The target is the acyl carrier protein of Photorhabdus luminescens.

Target sequence: MNQLEIVARESLVASLTISITAQAISLQENMSDAYGLTSLNKVLFITSLCNKMKIDLSRFTEDDLENMRTLGNVIDILSAHAAT

Starting nanobody, numbered sequentially along the chain: QVQLQESGGGLVQAGGSLRLSCTTSGLISGLLFISWFRQAPGEEREFVGAIVPLWGFTDYADSVKGRFTISRDNAKNTFYLQMNSLKTEDTAVYYCAALVISDDDSGQFYMYWGQGTQVTVSS

Backbone model:
């Protein structure tokens, strides 16, 4: 498990109102449906993750945020932006 | 230290409109979102809505969707809550709040509150 995935799992758990371990998070589940992630908590989650990974938030669009429906989506999108 | 000041409250008839302003103490480093809350006498503070300035994304409580709109001025130090089709149930003290992330490695979040502005909706 790479560092981005580890930090992403921890950041998501920290942004949820339910009790769940980072290990139990599925990369394929819709985060709102499966874990109750609200739109504002999604902003908190992504901000915390990008801050810890030193990724510039201003490079993301509203469409990027909408496409971050699963944790796997988040990891893929952030990986693509980090490469540039 | 972030300082917030609400203004624009007052008395308005049901069905009317009112625009609240939240002025910040300048540009806020690390600003994540500006939100509005309200509190009626004897009630708990209720979320009204928020704007994420970086993306312009907004979110609203179900009770105000379609009636209230949050926006930002071009100077980026004032945020507005436009309230249309007001109901007596909207009577409350309205607070703006700023959520800020520190720019150090700690990643700590801080919430700053204004002092509130009274909105009274008469029938």
């Amino acid at each position: 498990m790479n560092q981005l995935e580890i930090v992403a799992r921890e950041s998501l758990v920290a942004s949820l109102t339910i009790s769940i371990t980072a290990q139990a998070i599925s990369l394929q589940e819709n985060m709102s449906d499966a874990y109750g992630l609200t739109s504002l908590n999604k902003v908190l989650f992504i901000t915390s993750l990008c801050n810890k990974m030193k990724i510039d938030l201003s490079r993301f669009t509203e469409d990027d945020l909408e496409n971050m429906r699963t944790l796997g989506n988040v990891i893929d999108i952030l990986s693509a932006h980090a490469a540039t | 230290q972030v300082q917030l000041q609400e203004s624009g409250g007052g008395l308005v008839q049901a069905g009317g409109s009112l625009r609240l302003s939240c002025t910040t103490s300048g540009l806020i480093s690390g600003l994540l979102f500006i939100s509005w809350f309200r509190q009626a006498p004897g009630e708990e503070r209720e979320f009204v809505g928020a704007i994420v300035p970086l993306w312009g994304f907004t979110d609203y409580a179900d009770s105000v969707k379609g009636r209230f709109t949050i926006s930002r001025d071009n100077a980026k130090n004032t945020f507005y809550l436009q309230m249309n089709s007001l109901k007596t149930e909207d009577t409350a003290v309205y607070y703006c709040a700023a959520l800020v992330i520190s720019d150090d490695d700690s990643g700590q979040f801080y919430m700053y509150w204004g002092q509130g502005t009274q909105v009274t909706v008469s029938s």

Nothing here rests on measured binding; all structures and effects are predicted.

The first step is L32N, in the binder's CDR1, and the variant shows poorer predicted binding. Leu32 rests against Thr47 on a target helix. With Asn32 the complex cannot be modelled reliably, so there are no new contacts to inspect. Asparagine is close to leucine in size but polar, which suggests that this spot needs a hydrophobic side chain.

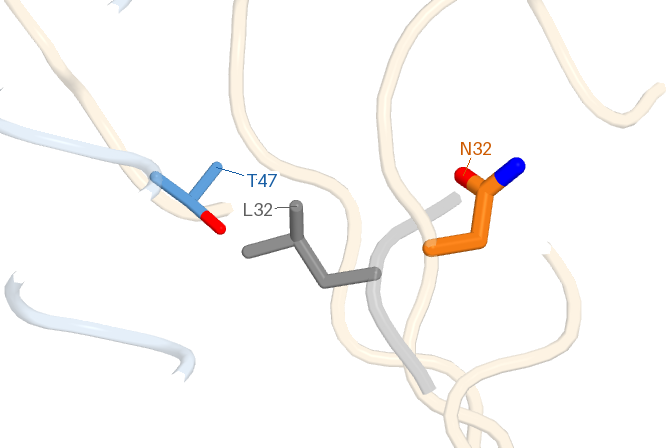
L32N beside target Thr47, with the old side chain in gray, the new one in orange and target residues in blue. Throughout, dashed lines are the polar contacts of just the one model drawn; the text goes by what most predictions agree on, which may be fewer bonds.

The D104W mutation, in CDR3, compromises predicted affinity for the target. Binder Asp104 only grazes target Asn51, and the tryptophan variant has no dependable docked structure. So light a contact explains little, though a large indole in place of a small, charged group may disturb the loop.

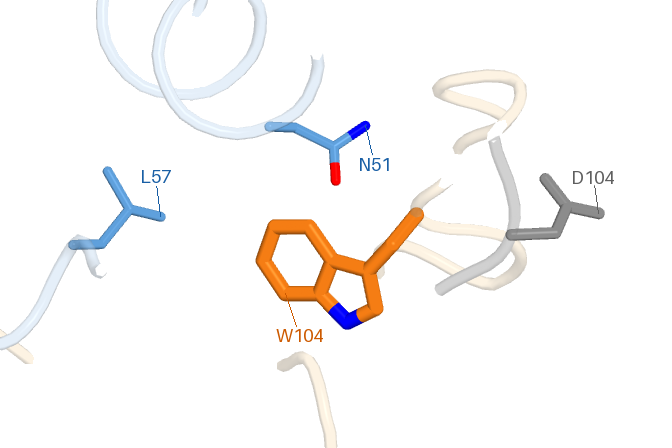
D104W with target Asn51 and Leu57.

With F57L, in CDR2, the predicted affinity of the binder for the target rises. Phe57 lies against target Ser39, whereas the smaller leucine hardly reaches it. Meanwhile binder Phe33 comes to rest on target Leu40. Removing the ring may let the binder settle better over this hydrophobic residue. F57L enters the working design.

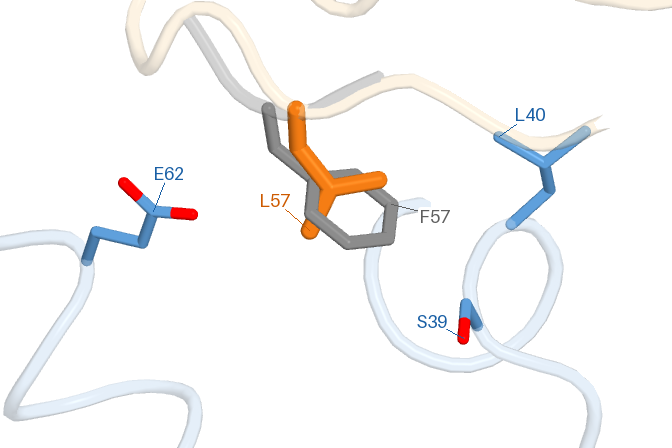
F57L with target Ser39, Leu40 and Glu62.

The D59Q variant shows weaker binding in the prediction. Asp59, in the binder's CDR2, sits against target Leu40, and with glutamine the binder's placement becomes uncertain. Losing a charge beside a leucine might seem harmless, but glutamine is also longer and may not fit the space. Asp59 stays.

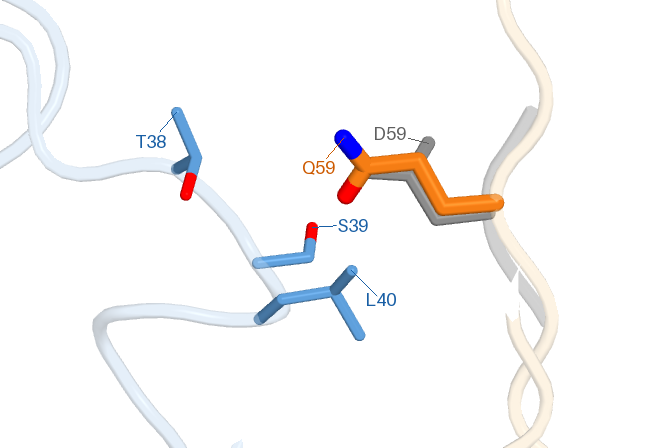
D59Q with target Thr38, Ser39 and Leu40.

The W55Y mutation is predicted to cost affinity. Trp55, in the binder's CDR2, nestles among target Val43, Leu57, Thr61, Glu62 and Leu65 and hydrogen-bonds to the backbone of Phe60. The tyrosine variant yields no trustworthy complex. Although still aromatic, tyrosine has a smaller ring system and carries its hydrogen-bond donor elsewhere, so it probably cannot both fill the site and reach that backbone.

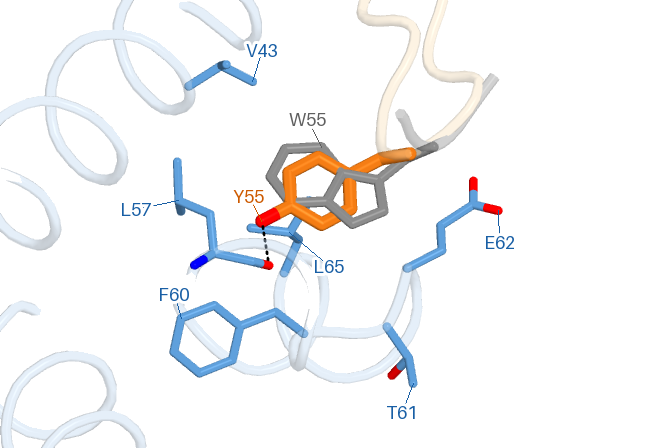
W55Y with target Val43, Leu57, Phe60, Thr61, Glu62 and Leu65.

With L54D, also in CDR2, modelled affinity falls. Binder Leu54 makes a hydrophobic contact with target Leu57, while the aspartate variant cannot be placed with confidence. A carboxylate pressed against a leucine would give up water without gaining a polar partner, a likely reason for the loss.

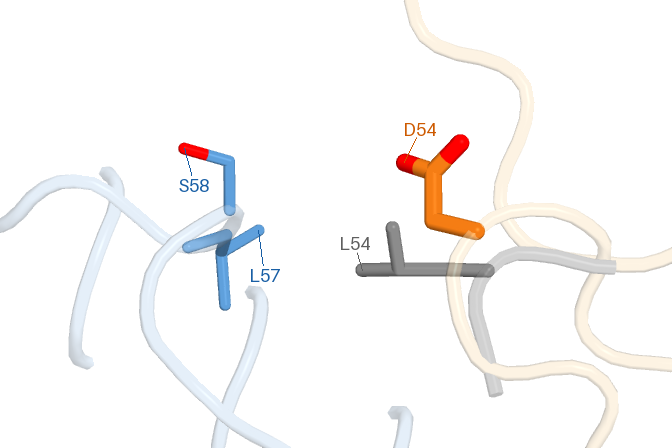
L54D with target Leu57 and Ser58.

The V52L variant shows much poorer predicted binding. Val52, in the binder's CDR2, meets target Val43, and leucine leaves the binding mode unresolved. Both side chains are hydrophobic, so the trouble is presumably shape: a short one fits here, and a longer one may hold the surfaces apart.

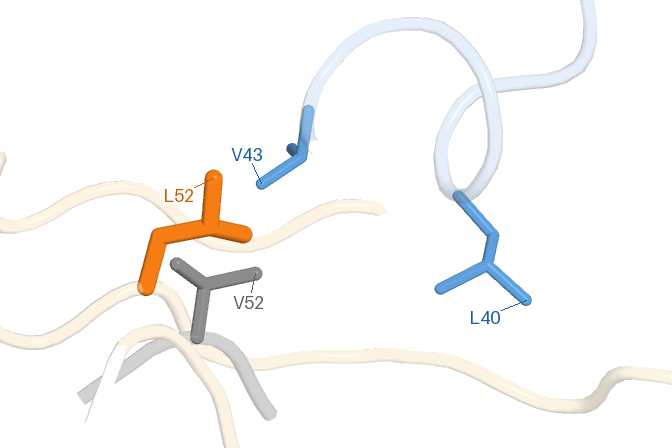
V52L with target Leu40 and Val43.

The D105N mutation, in CDR3, leaves predicted affinity about the same. Binder Asp105 forms a salt bridge with target Lys54, and the neutral asparagine only brushes Lys54 and Asn51. The ion pair appears to be worth little overall, as is common where water competes for both charges. The working design keeps Asp105.

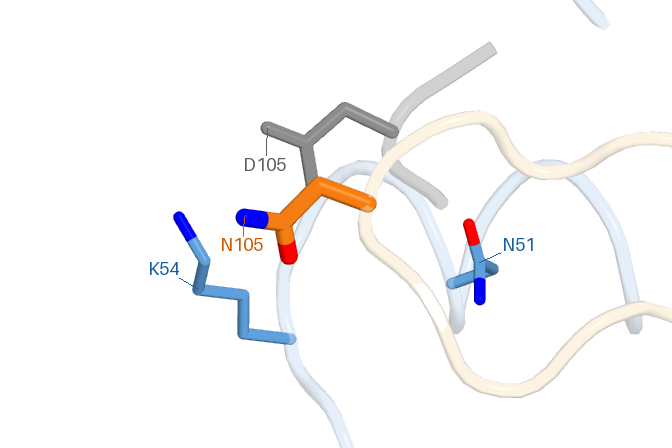
D105N with target Asn51 and Lys54.

With D59L, computed affinity drops sharply. Leucine looks like a natural replacement for binder Asp59 beside target Leu40, yet no reliable complex emerges. Since glutamine also fares worse, the position may need aspartate's small size or its charge. The contact with Leu40 does not tell us which.

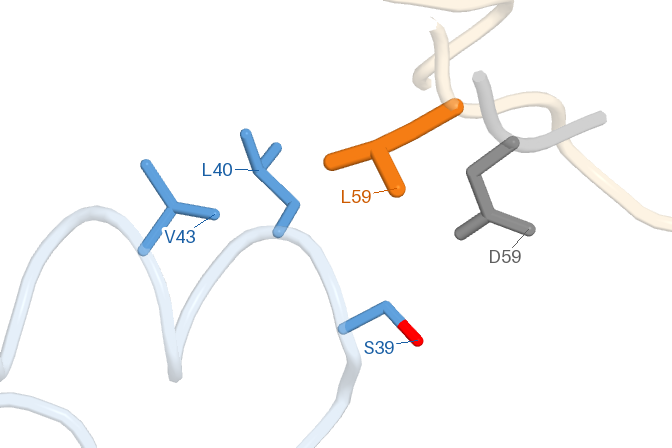
D59L with target Ser39, Leu40 and Val43.

The L57I variant shows better predicted binding. The binder's Leu57 has only a faint contact with target Ser39, and isoleucine trades it for equally faint ones with target Glu62 and Leu65. These hardly account for the gain. Branching closer to the backbone may help steady CDR2, which also carries Trp55. Ile57 joins the working design.

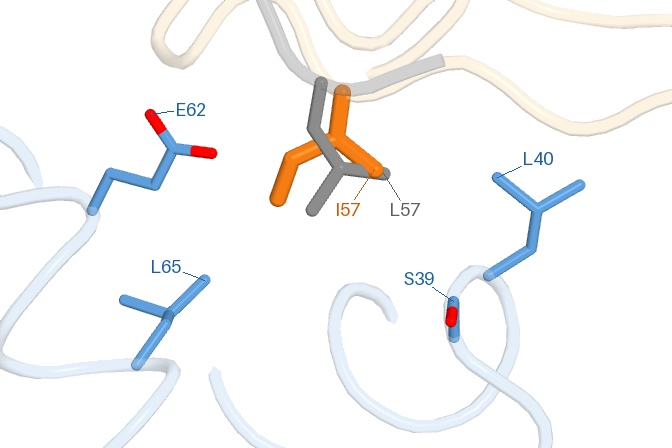
Binder mutation L57I with target Ser39, Leu40, Glu62 and Leu65.

The L54I mutation lowers expected affinity for the target. Binder Leu54 lies on target Leu57, but isoleucine keeps no consistent contact, and over in CDR3, Ile101 loses its hold on target Thr47. Taken with L54D, this suggests that the position needs leucine's shape and reach as well as its hydrophobicity.

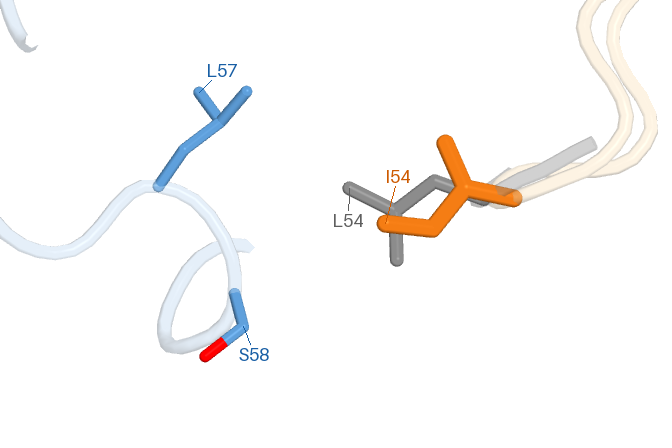
L54I with target Leu57 and Ser58.

With V52Y, predicted affinity falls steeply. A large aromatic ring replaces the binder valine that touches target Val43, and the docking becomes unreliable. Both leucine and tyrosine do much worse than valine, which points to a tight space with little room for a larger side chain.

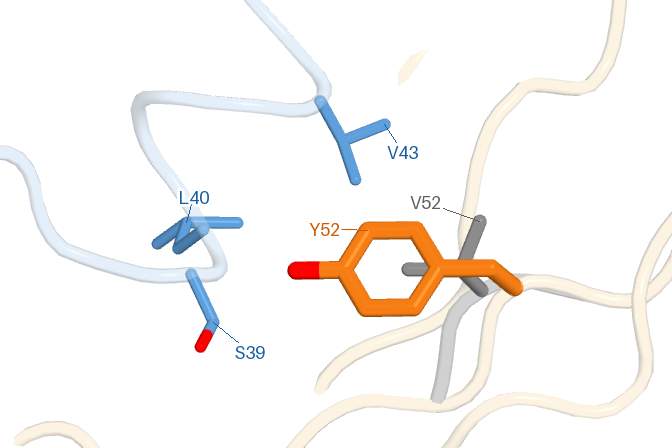
V52Y with target Ser39, Leu40 and Val43.

The L99V variant, altered in CDR3, shows essentially unchanged binding in the model. Either side chain just skims target Leu44. Elsewhere, binder Leu32 gains contact with target Val43 and Leu44, and Asp105 leans on target Lys54, while Phe33 loses its packing against target Leu40. These shifts may cancel out. The mutation is not carried forward.

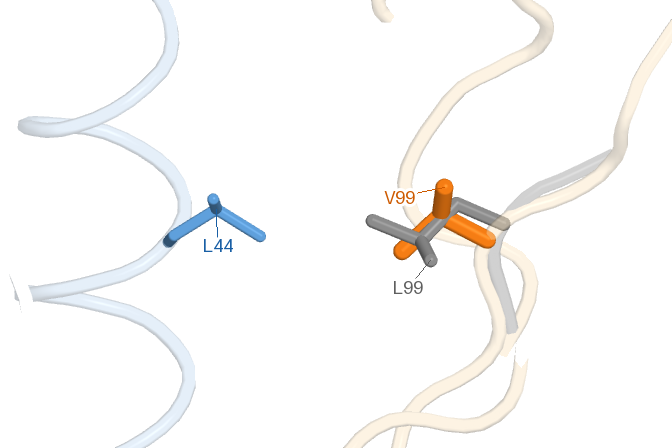
L99V with target Leu44.

The F33Q mutation, in CDR1, severely compromises predicted affinity. Binder Phe33 covers target Leu40 and Leu44, which lie a turn apart on the same helix. With glutamine there is no credible model of the complex. A polar amide is probably a poor cover for this greasy patch.

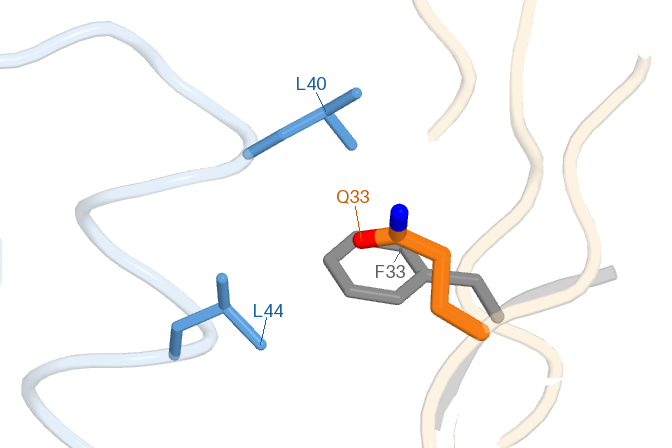
F33Q with target Leu40 and Leu44.

With F33M, predicted affinity rises substantially. Methionine touches target Leu40 and Leu44 more lightly than phenylalanine does, and binder Ala50 loses its contact with Leu40. However, binder Leu32 now lies against target Val43 and Leu44, and Leu54 reaches target Ser58.

A slim, flexible side chain may let its neighbours seat better, although similar Leu32 contacts bring no net benefit in L99V. Methionine resembles glutamine in length, so their opposite outcomes suggest that staying nonpolar matters. Met33 becomes part of the working design.

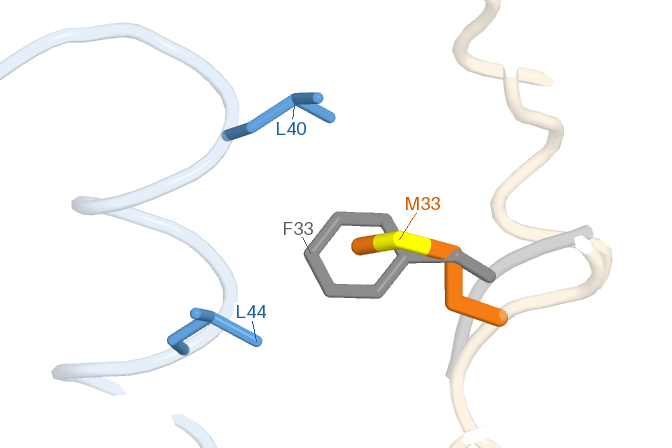
F33M with target Leu40 and Leu44.

The L32F variant shows far weaker predicted binding. Binder Leu32 by now fits against target Val43, Leu44 and Thr47, and the phenylalanine variant has no well-defined bound position. The rigid ring is probably too bulky for this part of the helix. Together with L32N, the result argues for a medium-sized aliphatic side chain.

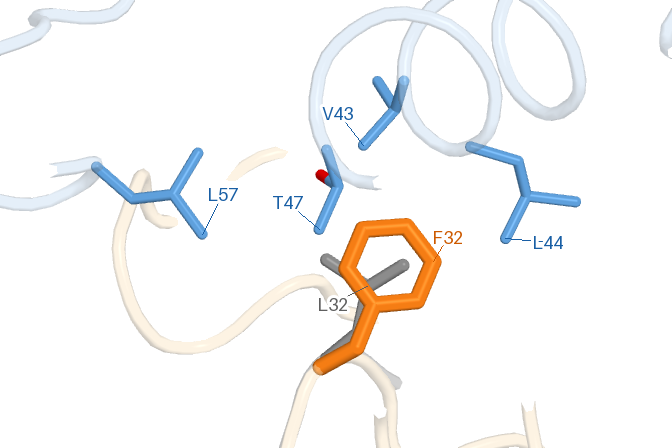
L32F with target Val43, Leu44, Thr47 and Leu57.

The G107Y mutation, in CDR3, is predicted to weaken binding greatly. Binder Gly107 hydrogen-bonds through its backbone to target Ser48 and Asn51. Tyrosine instead lies against target Asn51 and Lys52 and hydrogen-bonds to Lys54.

The glycine's backbone bonds are gone, as is the one from binder Ser102 to Asn51. Binder Leu32 also loses target Leu44, and Asp105 loses Lys54. The new side chain seems to make its contacts by displacing a loop that already fits well.

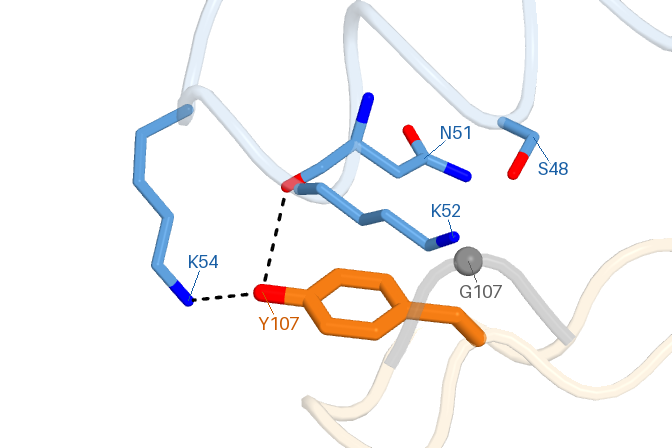
G107Y with target Ser48, Asn51, Lys52 and Lys54.

With D105N, now made in a working design that carries Ile57 and Met33, predicted affinity rises. Here binder Asp105 rests against target Lys54 without a salt bridge, and asparagine keeps that contact. The contacts offer no clear explanation, but a neutral amide may be easier to hold at the interface than an unpaired charge. The same mutation made little difference earlier, so its value evidently depends on the rest of the binder. Asn105 is carried forward.

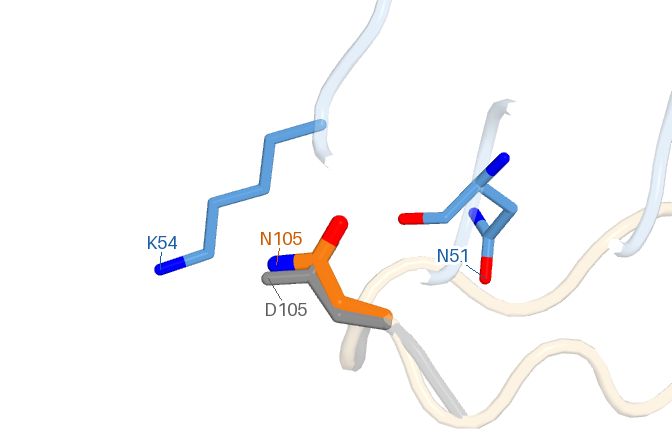
D105N with target Asn51 and Lys54.

The G107T variant shows much poorer modelled binding. Threonine touches target Ser48 and Lys52 and hydrogen-bonds to Asn51, but it does not preserve the backbone bonds of binder Gly107. Binder Ser106 loses its backbone bond to Asn51, Asn105 leaves target Lys54, and Phe109 leaves target Thr47. A new contact between binder Trp55 and target Phe60 does not make up for this. As both threonine and tyrosine are so costly, the loop probably relies on glycine to bend and lie close to the helix.

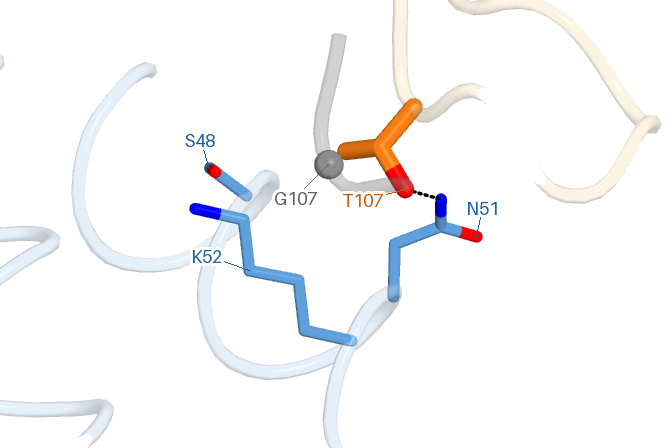
G107T with target Ser48, Asn51 and Lys52.

The best design combines F33M, F57I (reached by way of leucine) and D105N. It is predicted to bind far better than the starting nanobody, and its interface is modelled with confidence.

Final sequence: QVQLQESGGGLVQAGGSLRLSCTTSGLISGLLMISWFRQAPGEEREFVGAIVPLWGITDYADSVKGRFTISRDNAKNTFYLQMNSLKTEDTAVYYCAALVISDDNSGQFYMYWGQGTQVTVSS

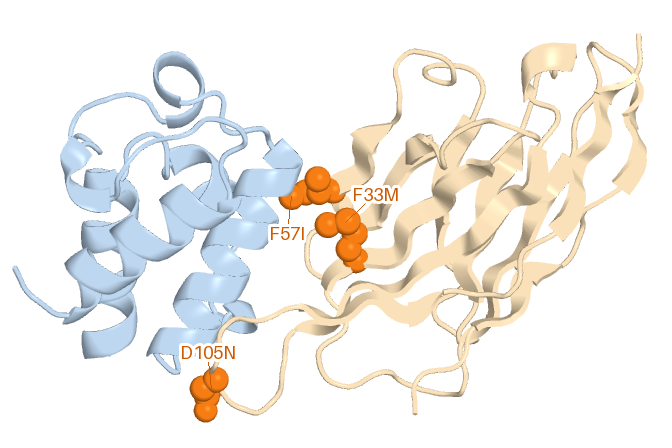
The whole final complex, with the target in pale blue, the binder in pale orange and the side chains that differ from the start as orange spheres.

Against this target, the predictions favor closely fitted, mostly hydrophobic side chains over the helix face formed by Leu40, Val43, Leu44 and Thr47. On the binder, that means leucine at 32, a small valine at 52 and a flexible, nonpolar methionine at 33, with aspartate retained at 59 beside target Leu40. Binder Ile101 and Phe109 also lie along this helix, though neither is varied here.

In the neighbouring site, the predictions favor tryptophan at binder position 55, which sits among target Val43, Leu57, Thr61 and Leu65 and bonds to the backbone of Phe60. Binder position 54 does best with leucine, against target Leu57 and Ser58. Position 57 of the binder prefers isoleucine despite making little direct contact.

At the polar patch of target Ser48, Asn51 and Lys54, the favored arrangement is a close-lying CDR3 that hydrogen-bonds through the backbones of Ser102, Ser106 and Gly107. Glycine is preferred at 107, and once the other mutations are in place, neutral asparagine is preferred at 105.

The changes to avoid, as predicted, are extra bulk at binder positions 32, 52, 104 and 107, polar replacements at 32, 33 and 54, and glutamine or leucine at 59. Even the conservative swaps L54I and W55Y are costly. The modelled gains come from modest changes beside the main contacts that leave those contacts in place.